# A minibinder against a bacterial methylated-DNA--[protein]-cysteine S-methyltransferase

The starting design was a helical, 78-residue minibinder that laid its third helix against a bacterial methylated-DNA--[protein]-cysteine S-methyltransferase. All structures and outcomes here were computed, not measured.

Target: MKSNFKTKVYKICSYIPKGKVATYGQLAKLAGKSKAARAVGVFMKNNPDAPIVPCHRVVASDGKLIGYSGVGGIAQKKKMLIDEGVSFKNNKVDLSRSQWIK

Starting design: SRRRRELERLARRIERAEGDPAEARRAIFDALRRLGIVNSEAGVRVLLAADDVTDNFEDNGENVSRLRRAIRAFIESQ

Binder residues V44, L47 and L48 covered a patch around target I12, Y15, L30 and W100, while the binder's D51, D52 and D55 gathered at target K11. Below, residues belong to the binder unless marked as the target's.

## Step 1: L to F at position 48, D to A at 51, R to E at 66

L48 had packed against target K8, K11, I12 and Y15, D51 had hydrogen-bonded to target Y15, and R66 had touched target K2. Predicted affinity fell sharply, and no reliable pose emerged. Crowding at 48 or the missing hydrogen bond may have contributed.

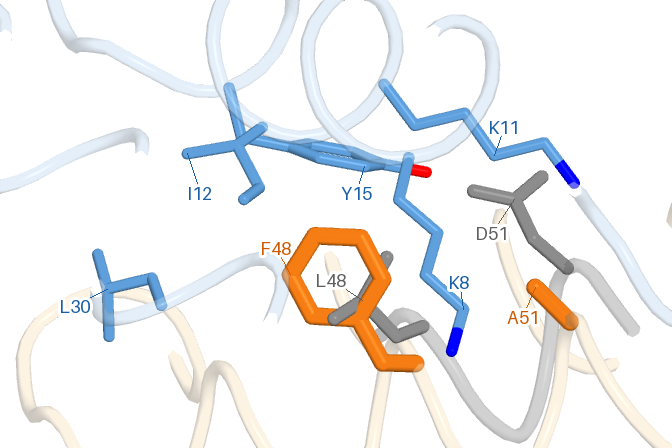
L to F at 48 and D to A at 51, with old side chains gray, new ones orange and target K11, I12 and Y15 blue. In every panel, a dashed line is a polar contact in that particular model; the discussion ignores those that don't recur across predictions.

## Step 2: V to M at position 38, L to D at 48, R to W at 66

V38 had made a backbone hydrogen bond to target W100, L48 had filled the central patch, and R66 had met target K2. The variant scored far below the start and could not be placed confidently. Burying a charge at 48 was plausibly costly.

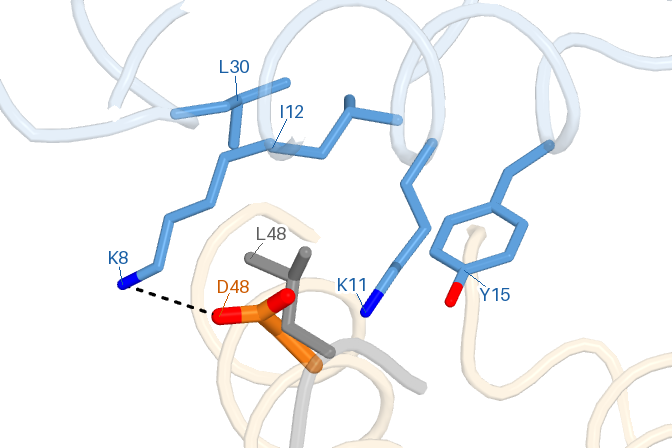
L to D at 48, beside target K8, K11, I12 and Y15.

## Step 3: D to E at position 55, N to R at 56, R to A at 66

D55 had formed a salt bridge with target K11, N56 had grazed target M1, and R66 had touched target K2. The trio was predicted to be harmful. E55 kept the bridge and R56 engaged target M1 and K2, perhaps too little to offset the contact lost at 66.

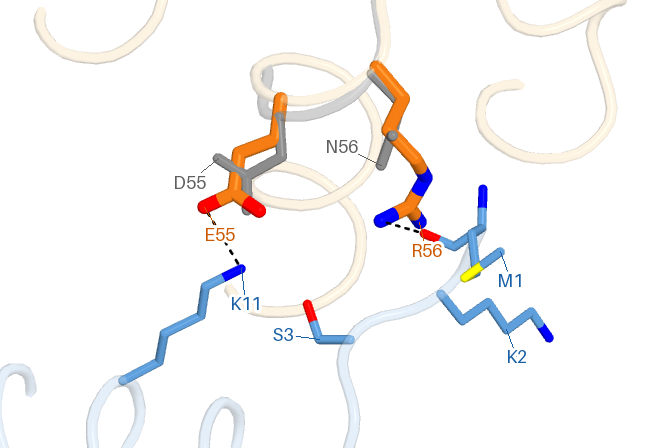
D to E at 55 and N to R at 56, with target M1, K2 and K11.

## Step 4: F to L at position 29, S to A at 40, E to R at 41

F29 had rested on target Y15 and E41 on target L30, while S40 had brushed target I101. Predicted affinity dropped steeply, leaving the pose uncertain. Reversing a charge beside this lysine-rich surface may have been unfavorable.

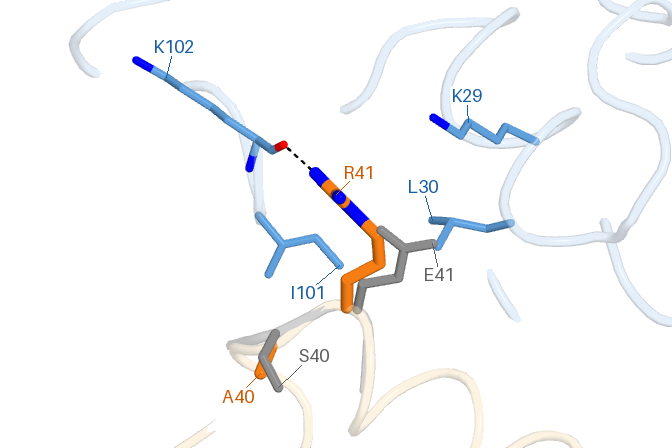
E to R at 41 and S to A at 40, with target K29, L30 and I101.

## Step 5: I to V at position 37, D to E at 55, D to E at 59

Of these, only D55 had held a steady contact, its bridge to target K11. This variant was predicted to bind better and became the working design. E55 retained the bridge, and V38 gained packing on target Y15, P17 and W100, possibly because its smaller neighbor let the loop settle.

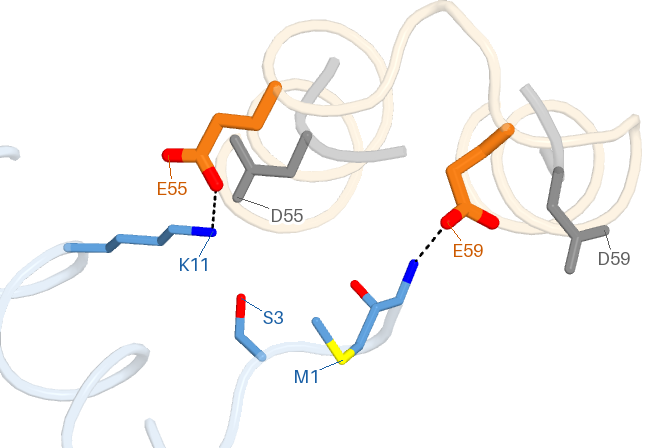
D to E at 55 and 59, with target M1, S3 and K11.

## Step 6: E to A at position 18, G to N at 19, I to K at 75

None of the three had made lasting contact with the target. The result scored far below the working design. The new residues made none either, but F29 and V38 lost their packing on target Y15. Replacing a loop glycine might have shifted the helices.

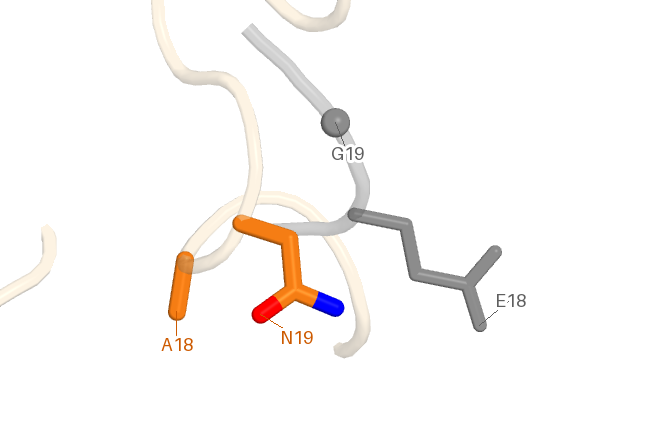
E to A at 18 and G to N at 19, with the old binder overlaid on the new pose.

## Step 7: V to P at position 38, N to S at 56, R to E at 69

V38 had packed on target Y15, P17 and W100, N56 had skimmed target M1, and R69 had lacked a steady partner. Predicted affinity fell. P38 kept the backbone hydrogen bond to target W100 but lost the packing, a possible cause.

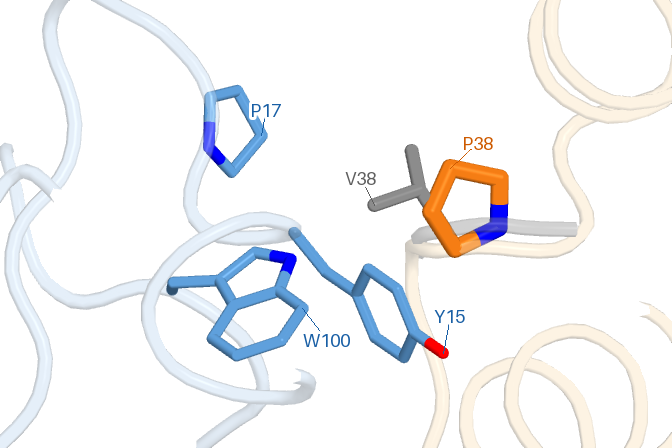
V to P at 38, with target Y15, P17 and W100.

## Step 8: L to M at position 48, D to M at 51, D to R at 52

All three had contacted target K11, D52 through a salt bridge, and the aspartates had hydrogen-bonded to target Y15 and S3. The replacements were predicted to be very harmful, with no dependable pose. Removing two acids and adding arginine probably spoiled the charge match.

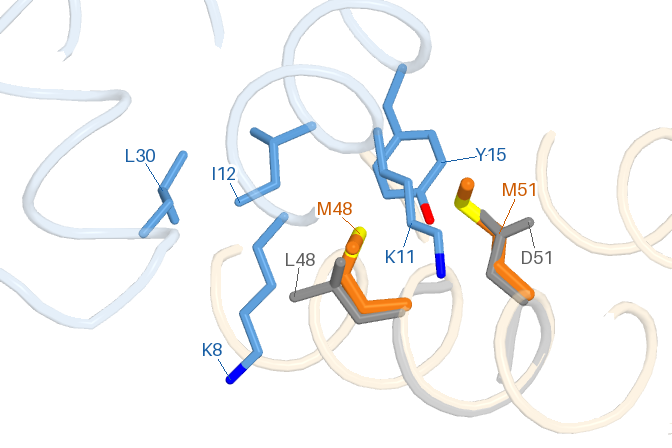
L to M at 48 and D to M at 51, overlaid on the earlier pose beside target K11 and Y15.

## Step 9: S to W at position 40, V to E at 44, L to W at 47

V44 had nestled among target I12, Y15, L30 and W100, L47 had lain on target Y15, and S40 had grazed target I101. The variant was predicted to bind much worse, and its placement was unresolved. A buried charge and two bulky rings likely fitted poorly.

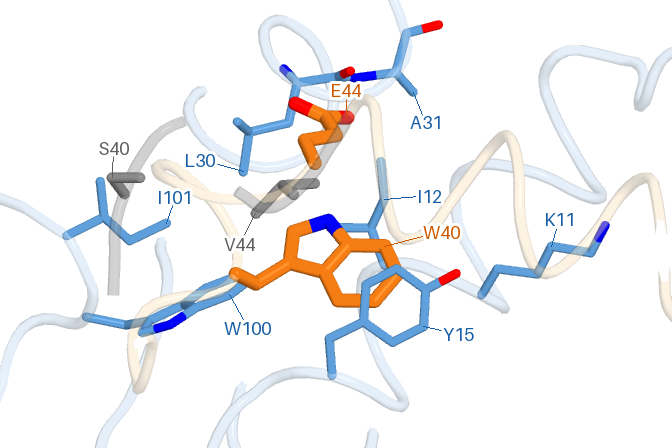
S to W at 40 and V to E at 44, overlaid on the earlier pose with target I12, L30 and W100.

## Step 10: N to D at position 63, A to R at 73, I to K at 75

N63 had lightly touched target M1, and the others had had no steady contact. Predicted affinity rose greatly, making this the working design. K75 and D51 gained packing on target Y15, while F29 and V38 left that ring and V38 also left target P17. The rearrangement may explain the gain, although K75 had not sufficed in step 6.

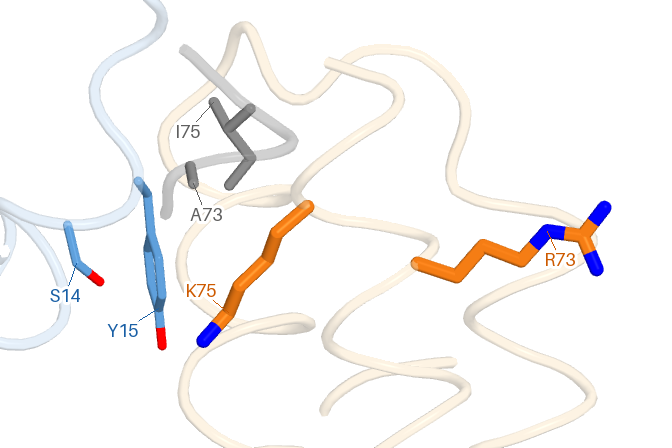
I to K at 75 and A to R at 73 near target S14 and Y15, with the old binder overlaid on the new pose.

## Step 11: V to P at position 37, E to D at 55, E to D at 59

E55 had bridged to target K11, E59 had brushed target M1, and V37 had lacked a stable contact. This set scored far below the working design. D55 kept the bridge and P37 reached target P17, but K75 came off target Y15, which may have mattered more.

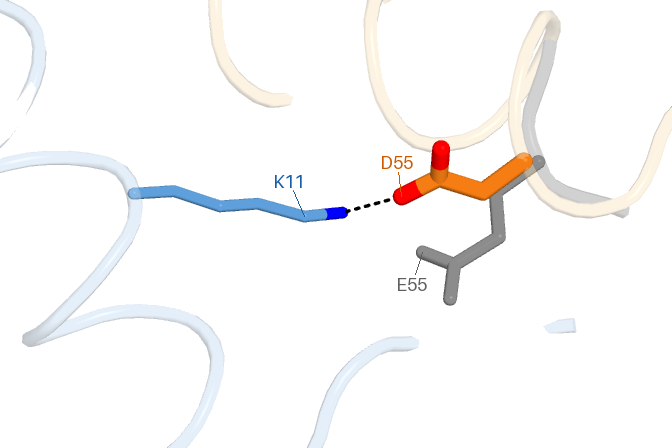
E to D at 55, with target K11.

## Step 12: F to K at position 29, N to M at 39, E to D at 59

F29 no longer had a steady partner, N39 had grazed target W100 and I101, and E59 had skimmed target M1. Predicted affinity plunged, and no trustworthy pose remained. Such faint contacts did not explain the loss.

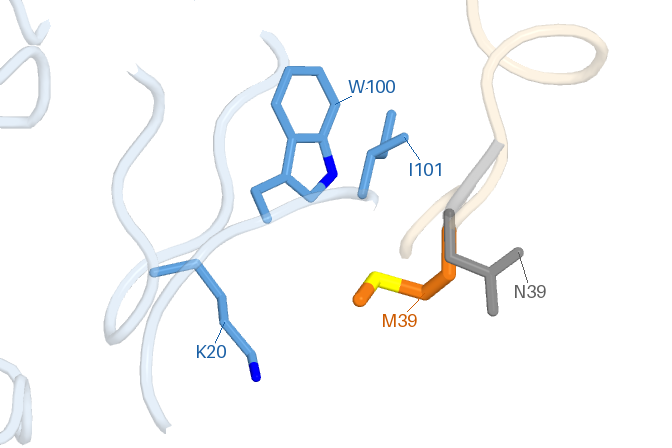
N to M at 39, with target K20, W100 and I101.

## Step 13: L to F at position 47, L to V at 48, E to F at 55

Both leucines had pressed on target Y15, and E55 had paired with target K11. The combination was predicted to be severely harmful and gave no clear binding position. Reshaped packing and removal of the acid were both plausible causes.

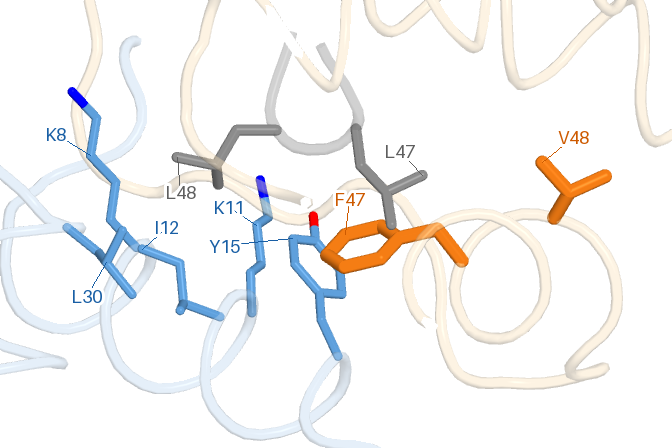
L to V at 48 and L to F at 47, overlaid on the earlier pose by target I12 and Y15.

## Step 14: V to F at position 38, N to L at 39, L to W at 48

V38 and N39 had met target W100, while L48 had sat against target K11, I12 and Y15. The variant was predicted to bind far worse, with no convincing pose. The larger side chains may have lacked room.

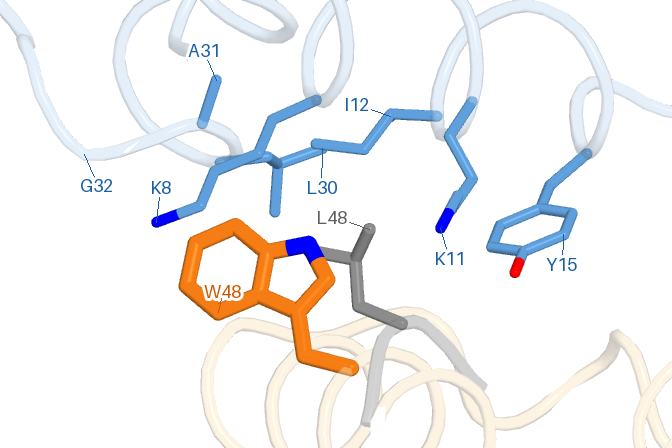
L to W at 48, with target K11, I12, Y15 and L30.

## Step 15: S to A at position 40, L to E at 47, E to K at 59

L47 had covered target Y15, while S40 and E59 had just reached target I101 and M1, respectively. Predicted affinity fell heavily, and the pose became uncertain. Glutamate was probably a poor substitute for leucine against an aromatic ring.

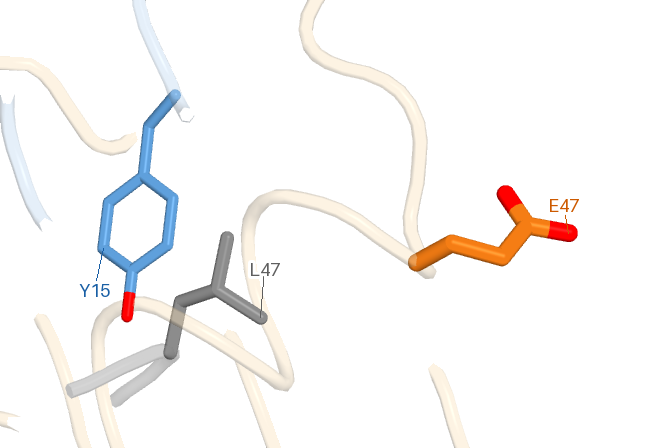
L to E at 47, overlaid on the earlier pose beside target Y15.

## Step 16: S to T at position 40, E to G at 62, K to A at 75

K75 had leaned on target Y15, S40 had brushed target I101, and E62 had had no regular partner. The result scored far below the working design. N39 gained a hydrogen bond and packing with target W100, but neither A75 nor D51 packed on target Y15, suggesting that the tyrosine mattered more.

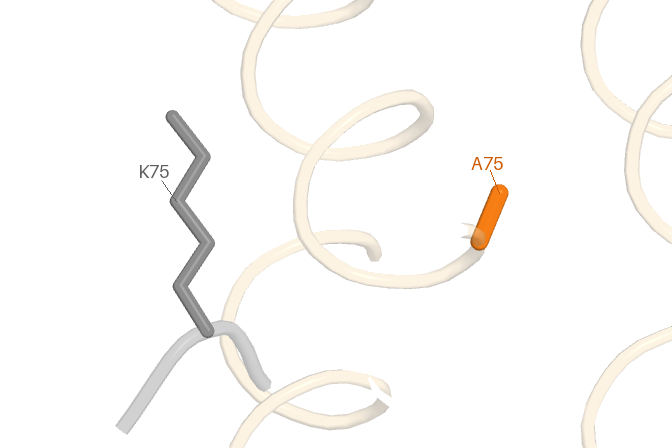
K to A at 75, with the old binder overlaid on the new pose.

## Step 17: S to L at position 40, L to E at 47, D to S at 52

D52 had bonded to target S3 and K11, L47 had packed on target Y15, and S40 had grazed target I101. Much worse binding was predicted, without a reliable placement. Losing both nonpolar packing and a salt bridge could account for it.

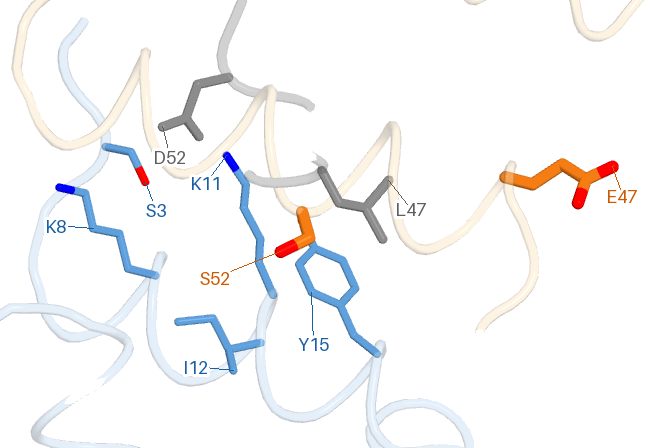
D to S at 52 and L to E at 47, overlaid on the earlier pose with target S3, K11 and Y15.

## Step 18: V to A at position 38, E to Q at 41, V to L at 44

V38 had hydrogen-bonded to target W100, E41 had touched target L30, and V44 had occupied the nonpolar patch. These replacements were predicted to be very harmful. Each kept its partners, but D51 lost its packing on target Y15. Extra bulk at 44 may have nudged the helix.

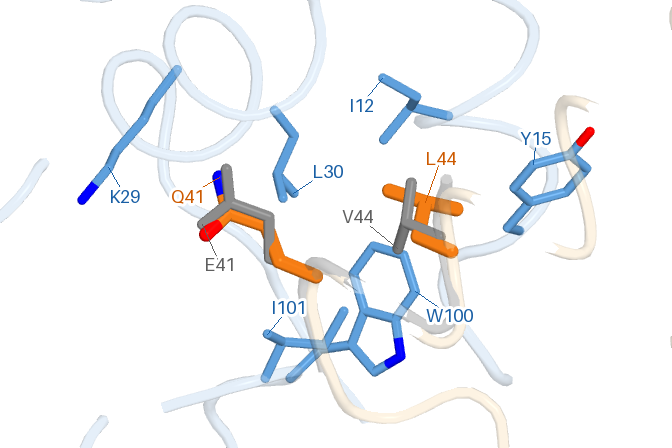
V to L at 44 and E to Q at 41, with target I12, Y15, L30 and W100.

## Step 19: N to D at position 39, L to I at 48, I to V at 71

L48 had packed on target K11, I12 and Y15, N39 had skimmed target W100 and I101, and I71 had made no steady contact. Predicted affinity fell. I48 traded target K11 for K8 and added a backbone hydrogen bond to target Y15, changes that did not clearly explain the decline.

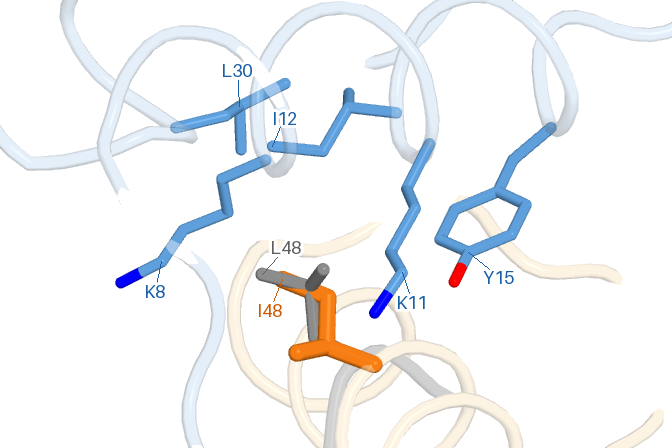
L to I at 48, with target K8, K11, I12 and Y15.

## The final design and what the predictions favored

The best design came from step 10 and scored far above the start. It carried I to V at position 37, D to E at 55 and 59, N to D at 63, A to R at 73 and I to K at 75.

Final design: SRRRRELERLARRIERAEGDPAEARRAIFDALRRLGVVNSEAGVRVLLAADDVTENFEENGEDVSRLRRAIRRFKESQ

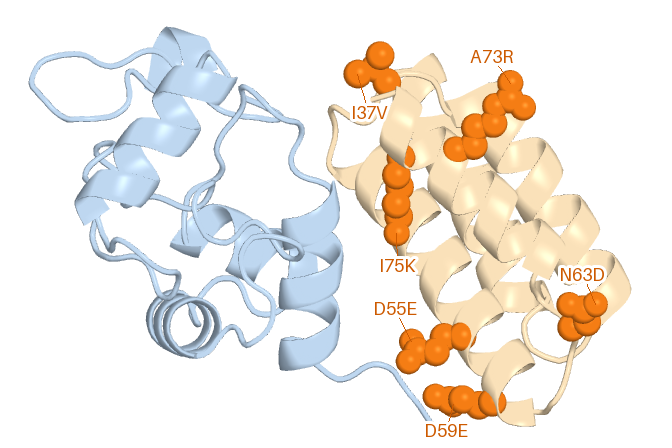
The final complex, with the target pale blue, the binder pale orange and side chains that differ from the start as orange spheres.

Every step combined replacements, so preferences at single positions remain inferences. The predictions favored moderately sized aliphatic side chains, V44, L47 and L48, on the patch around target Y15, with D51 and K75 also against that tyrosine. They favored acids at 52 and 55 for target K11. At the edge, E41 rested on target L30 and the backbone of V38 bonded to target W100.

The predictions argued against acids or large rings in the nonpolar center, removing the acids near target K11, and loosening the packing around target Y15. Even conservative replacements at 44 and 48 appeared only in lower-scoring variants, whereas both gains in predicted affinity left the central side chains intact and altered their surroundings.